Minibinder mutations against putative thiosulfate sulfurtransferase FMP31

The target is the putative thiosulfate sulfurtransferase FMP31 from Saccharomycetaceae.

Target sequence: MSTLPAKVYQFEDIKKLITKPDPSKVLVDVREPNEVAEFALPHTINLPLKTAPGALSLDKEEFENVFHIPKPSKDKELIFFCAAGIRAQAAEELARSYGYEKTGVWPGSINEWLQKSPVSKKE

Starting binder: SLRELLERARALMTDGQWDFLLRIIDAIRRRVSDPGELERAIAENAERQMAAVRFLRREGLGFSNQ

Predicted starting complex, target first:
Amino acid sequence: MSTLPAKVYQFEDIKKLITKPDPSKVLVDVREPNEVAEFALPHTINLPLKTAPGALSLDKEEFENVFHIPKPSKDKELIFFCAAGIRAQAAEELARSYGYEKTGVWPGSINEWLQKSPVSKKE
Amino acid sequence: SLRELLERARALMTDGQWDFLLRIIDAIRRRVSDPGELERAIAENAERQMAAVRFLRREGLGFSNQ
Repeated sequence: MSTLPAKVYQFEDIKKLITKPDPSKVLVDVREPNEVAEFALPHTINLPLKTAPGALSLDKEEFENVFHIPKPSKDKELIFFCAAGIRAQAAEELARSYGYEKTGVWPGSINEWLQKSPVSKKE
Repeated sequence: SLRELLERARALMTDGQWDFLLRIIDAIRRRVSDPGELERAIAENAERQMAAVRFLRREGLGFSNQ
């Protein structure tokens, strides 16, 4: 099989990755910049799906020009999330179409984080 | 044809999405010299982005952050 099904990440898996980053994995927030400005998880990159659906098809140099971070290498696992998980599905499919064979999704996404994390709760 | 495909992309996409597609096309042009490969690479990329845009519109996310 040339590609694997996307791995489904649970809240606890994401919490571990936020606490102790794994250099083989990249957490990708596909929300738009105004959403990320309101609340962002640490140790993530932002590739907005609505305004930049082809982000991962850019070559390394242009990707770095646009996003100011290194383009993830094809050997990394990209783990996609958004607000409620719906955009993450499309982002995962696009990543696979651009040659990223290791992909995951966190369906609960930011909504789950805000529900379950004491640190994220605001009075 | 590529022209017809890009006309469909322009009709489907917001101005921001279209501008991003043009940036990708420019990047492909800088790296691909073979005319047939260039046309195929542009067409494939545009088709993939259009599919994502159509998905977002079906989910009610094409023009909003929901």

All structures and changes in binding described here are computed, and none is measured.

1. The binder takes A to S at position 27 and F to D at position 63, and the predicted effect on binding is positive. In helix 2, A27 has no steady contact, whereas S27 rests against target L58 and hydrogen-bonds to the backbone and side chain of target D59. Binder R30 gains a salt bridge to that aspartate and R31 a hydrogen bond to the target S57 backbone, while binder A52 leaves target L94. Loop position 63 grazes target K50 either way. The polar network around the new hydroxyl probably explains the gain. This candidate becomes the parent.

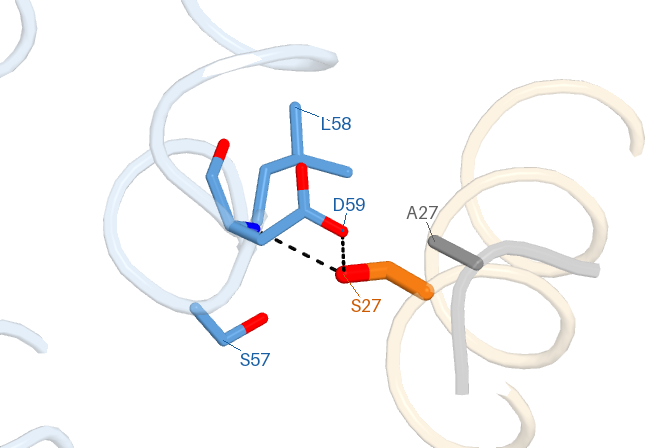
A to S at position 27 beside target S57, L58 and D59, with the old side chain gray, the new one orange and target residues blue. Dashes in these pictures mark polar contacts in a single prediction; the text goes by what most predictions agree on, which may be fewer bonds.

2. Candidate: I to L at position 24 and Q to L at position 49; predicted classification: strongly affinity-reducing. Position 24 keeps target L58 but trades G54 for S57, and position 49, in helix 3, keeps target P53 but also loses G54. Binder F20 separates from target F67, and binder N45 loses its hydrogen bond to target S57. The leucines may fit poorly around the glycine, although their effects cannot be separated.

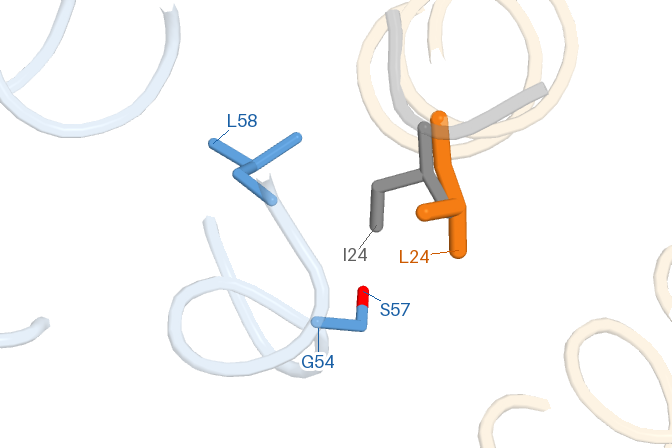
I to L at position 24, with target G54, S57 and L58.

3. It seems from the prediction that R to H at position 23 and S to E at position 64, placed in the parent, are unfavorable to binding. R23, in helix 2, lies against target L58 and V66 and forms a salt bridge with E62. The shorter, mostly neutral histidine makes only a hydrogen bond to that glutamate. Loop position 64 loses a faint contact with target K50, probably the lesser cost.

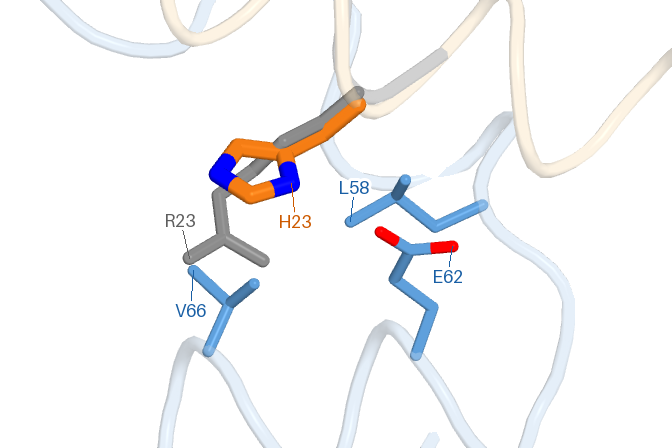
R to H at position 23, with target L58, E62 and V66.

4. Predicted affinity class for S to A at position 27 with D to S at position 34: compromised. Without the hydroxyl, position 27 loses target L58 and D59, and the links from binder R30 and R31 to target D59 and S57 disappear. New packing on target Y98 and L94 does not compensate. Loop position 34 has no steady contact in either form, which points to the loss of S27.

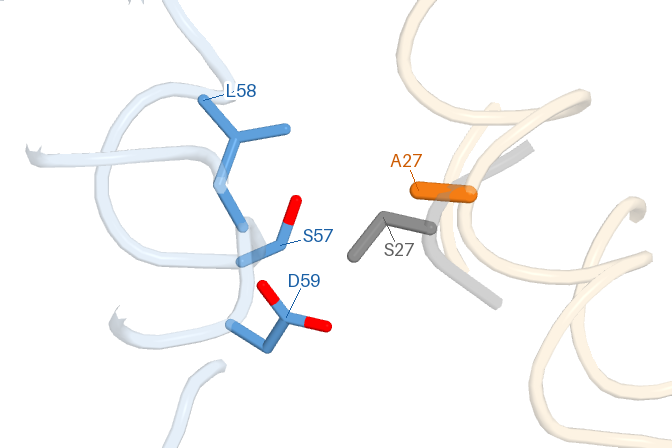
S to A at position 27, with target S57, L58 and D59.

5. Incorporating D to E at position 63 and N to S at position 65 is expected to leave affinity about the same. Either acid at 63 only brushes target K50, and the serine gives up binder N65's equally light touch on that lysine. These loop contacts appear to contribute little, and the parent is kept.

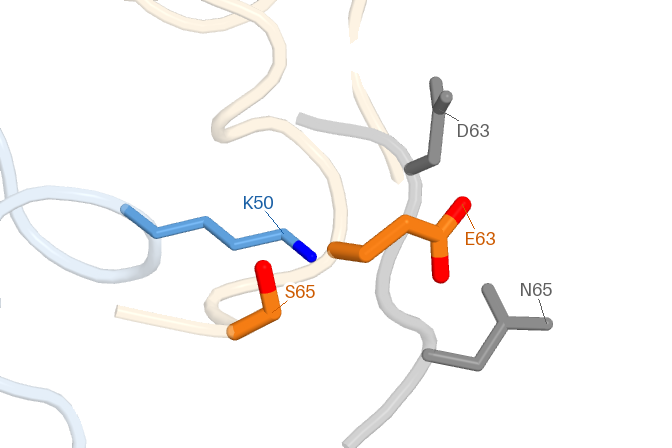
N to S at position 65 and D to E at position 63 near target K50, with the old binder laid onto the new pose.

6. The computed effect of N to E at position 45 and L to N at position 56 on binding is strongly negative. In the parent's helix 3, N45 hydrogen-bonds to target S57, and L56 sits against target L49, K50 and R87. The candidate cannot be placed reliably, so its contacts are unknown. Either an added charge near the serine or a polar amide in place of hydrophobic packing could be responsible.

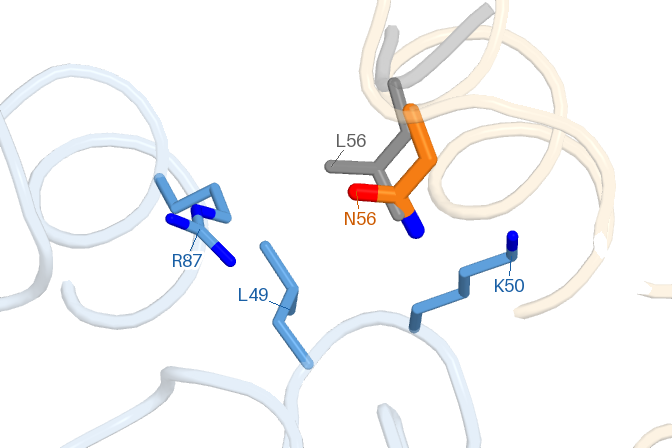
L to N at position 56, with target L49, K50 and R87.

7. Candidate: S to R at position 27 and N to E at position 45; predicted classification: strongly affinity-reducing. The mutations replace the hydrogen-bond partners of target D59 and S57, and again no trustworthy pose emerges. Binder E45, shared with the previous candidate, is the natural suspect, though neither candidate tests it alone.

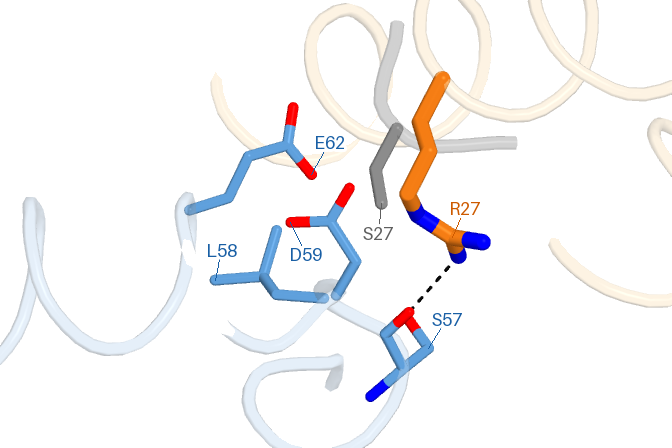
S to R at position 27, with target S57, L58, D59 and E62.

8. In the model, A to I at position 46 and L to E at position 61 seem unfavorable to binding. Position 46, in helix 3, has no steady contact before or after. Loop residue L61 leans on target R87, but glutamate holds no lasting contact despite its complementary charge. Packing along the arginine's nonpolar stem may be what counts here.

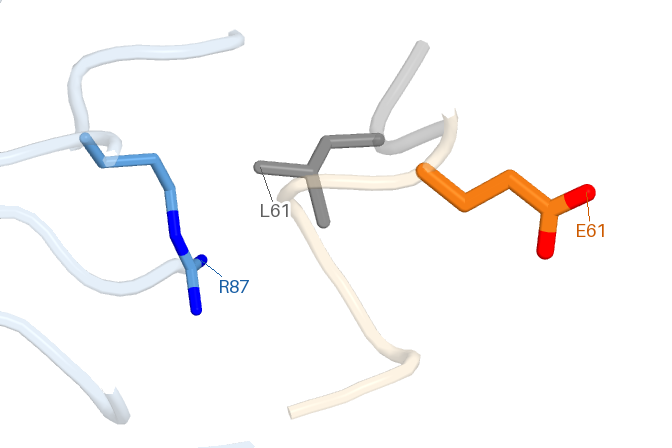
L to E at position 61, with target R87.

9. Predicted affinity class for F to R at position 20 with S to R at position 27: essentially unaltered. F20, in helix 2, covers target A52, G54, A55, L58 and F67. In a shifted pose, R20 meets target A52, V66 and F67, perhaps through its long aliphatic segment, while R27 lies against target N65. Binder R23 and R30 each lose a salt bridge, but R31 gains one with target E62, and binder Q49 hydrogen-bonds to target S57. Gains and losses apparently balance, and the parent stays.

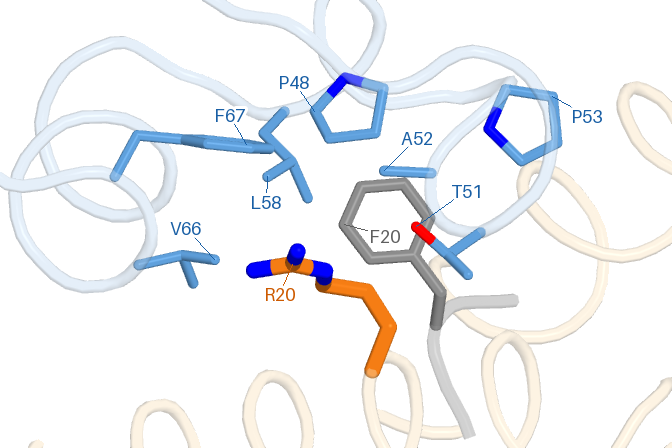
F to R at position 20, with target residues including A52, L58, V66 and F67.

10. Incorporating I to W at position 24 and S to K at position 27 is predicted to reduce affinity sharply. W24 keeps target L58 and bonds to the S57 backbone but loses G54. K27 touches target E62 in place of serine's bonds to D59, and binder R30 loses both its salt bridges. Together, the larger side chains may crowd the polar network.

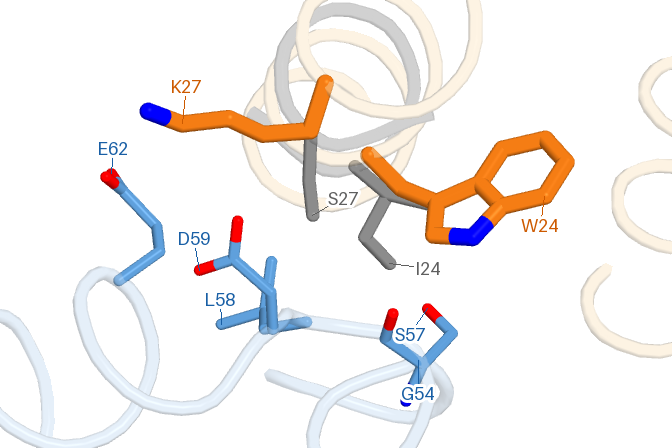
I to W at position 24 and S to K at position 27, with target G54, S57, L58, D59 and E62.

11. The modelled effect of R to K at position 31 and E to Y at position 59 on binding is negative. At 31, in helix 2, a hydrogen bond to the target S57 backbone gives way to simple packing on target D59. Binder position 59, in helix 3, contacts target I86 either way. Losing arginine's broad hydrogen-bonding group is a plausible cause.

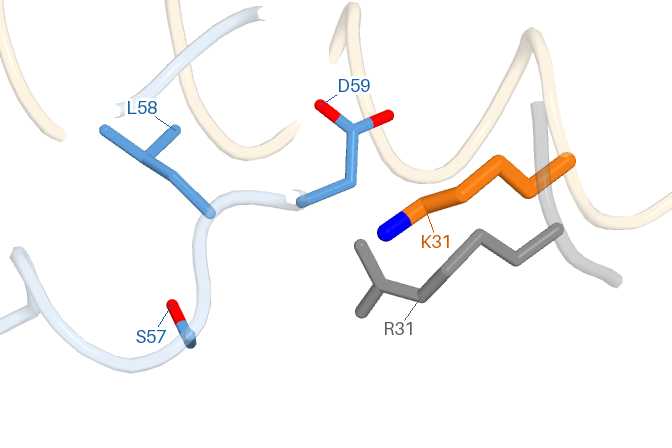
R to K at position 31, with target S57, L58 and D59.

12. Candidate: R to A at position 30 and S to T at position 64; predicted classification: affinity-reducing. Alanine removes salt bridges from helix 2 to target D59 and E62. Position 64 merely exchanges a glancing contact with target K50 for others with E32, E35 and R87. The missing positive charge beside the acidic patch likely matters more.

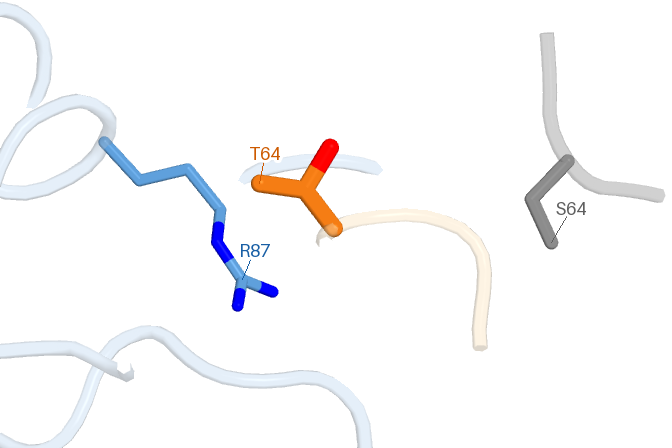
S to T at position 64 near target R87, with the old binder laid onto the new pose.

13. It seems that T to G at position 14 and E to R at position 44 are inconsequential for predicted binding. Neither site, one in a loop and one in helix 3, steadily contacts the target before or after. Binder R31 gains a salt bridge with target D59 without evident benefit, and neither mutation is kept.

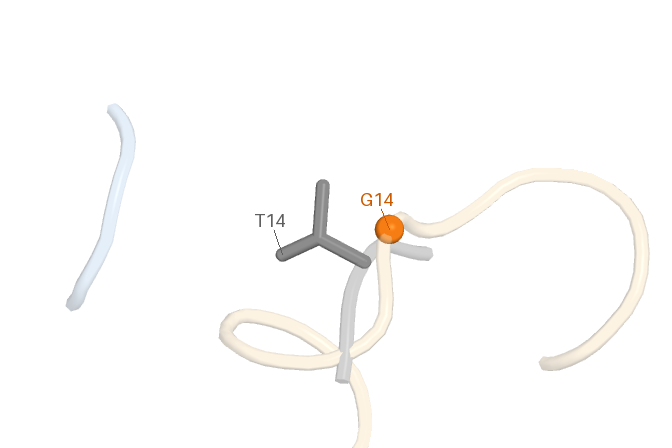
T to G at position 14, with no target residue close enough to draw.

14. Predicted affinity class for Q to L at position 17 with F to E at position 20: severely compromised. Leucine's side chain cannot make Q17's hydrogen bond to the target K50 backbone, and glutamate brings negative charge to the largely nonpolar patch under binder F20. Either could hurt, but the pose is too uncertain to show new contacts.

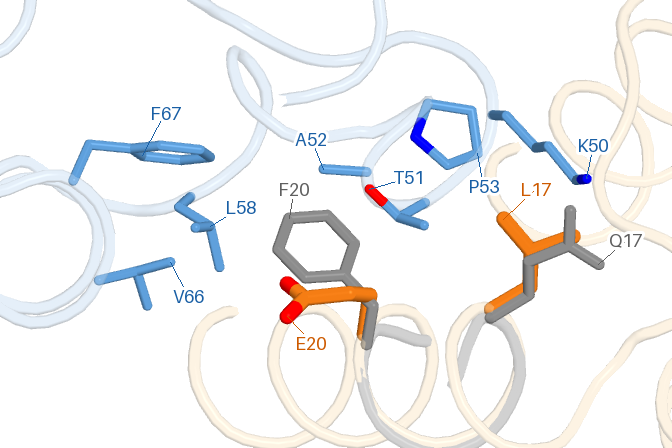
F to E at position 20 and Q to L at position 17, laid onto the earlier pose, with target residues including K50, A52, L58 and F67.

15. Incorporating S to A at position 27 and S to P at position 64 is expected to reduce affinity. A27 again loses target L58 and D59, and binder R31 loses its bond to target S57. Proline drops a slight contact with target K50, although the backbone of binder L61 now bonds to that lysine. A second setback with alanine strengthens the case for serine at 27.

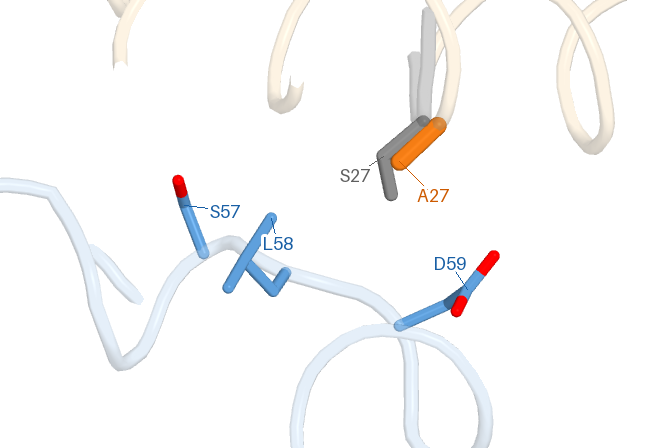
S to A at position 27, with target S57, L58 and D59.

16. The predicted effect of A to R at position 41 and V to A at position 53 on binding is strongly positive. Neither helix 3 site has a steady contact in the parent, and R41 and A53 only skim target D59 and P53, respectively. These contacts alone do not explain the gain, but the pose also shifts. Binder Q17 gains target T51, binder F20 trades target G54 and L58 for V66, and binder S27 hydrogen-bonds to target N65, while binder R23 loses its salt bridge. Less bulk at 53 and positive charge at 41 may together allow better seating. This candidate becomes the parent.

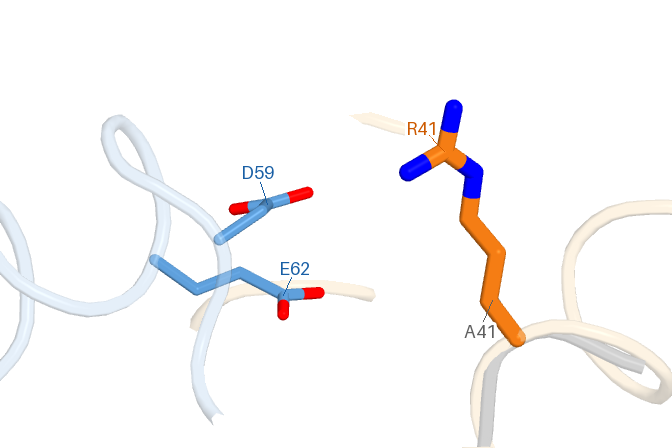
A to R at position 41 near target D59 and E62, with the old binder laid onto the new pose.

17. Candidate: F to P at position 20 and R to F at position 41; predicted classification: strongly affinity-reducing. F20's packing on target A52, A55, V66 and F67 shrinks to a marginal touch on T51, and proline may also distort helix 2. F41 lies against target E62 but offers it no opposite charge. Neither mutation is carried forward.

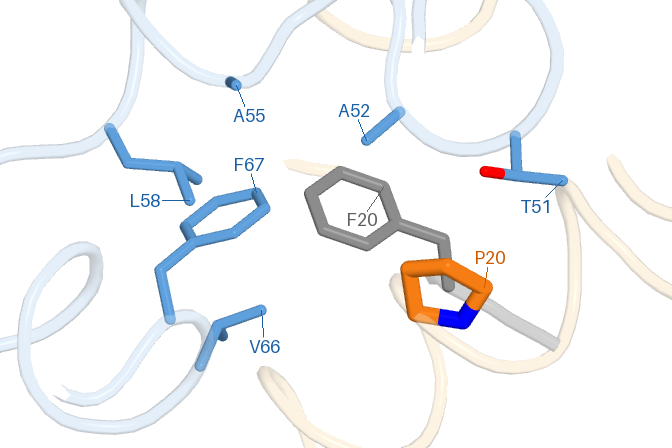
F to P at position 20, with target T51, A52, A55, L58, V66 and F67.

The best design is candidate 16, predicted to bind far better than the start, with a confidently modelled interface. It carries A to S at position 27, A to R at 41, V to A at 53 and F to D at 63.

Final binder: SLRELLERARALMTDGQWDFLLRIIDSIRRRVSDPGELERRIAENAERQMAAARFLRREGLGDSNQ

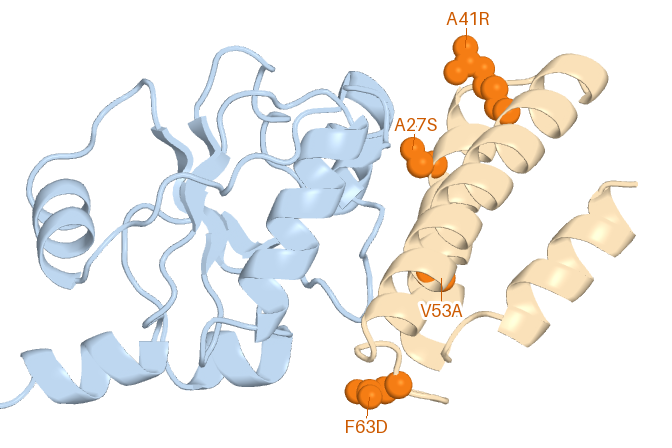
The final complex, with the target pale blue, the binder pale orange and side chains that differ from the start as orange spheres.

The predictions favor a hydrophobic center with polar anchors around it. In the final pose, binder F20 covers target A52, A55, V66 and F67, and binder I24 meets target L58. Binder F55 rests on target A90, E93 and L94, binder L56 on target L49, K50 and P53, and binder L61 on target R87. The neutral polar side chains Q17, S27 and Q49 supply the binder's hydrogen bonds, and its D63 pairs with target K50. The target's acidic D59, E61 and E62 favor arginines on helix 2, with R23 and R30 making the salt bridges in the earlier pose and R31 in the final one. Arginine at 41 and alanine at 53 are favored as a pair.

The predictions disfavor alanine at 27, shortening those arginines, polar replacements for L56 or L61, leucine or tryptophan at 24, and glutamate at 45. They also disfavor glutamate or proline at 20, although arginine is tolerated there alongside R27. Each of these mutations comes with a partner, so individual blame remains an inference.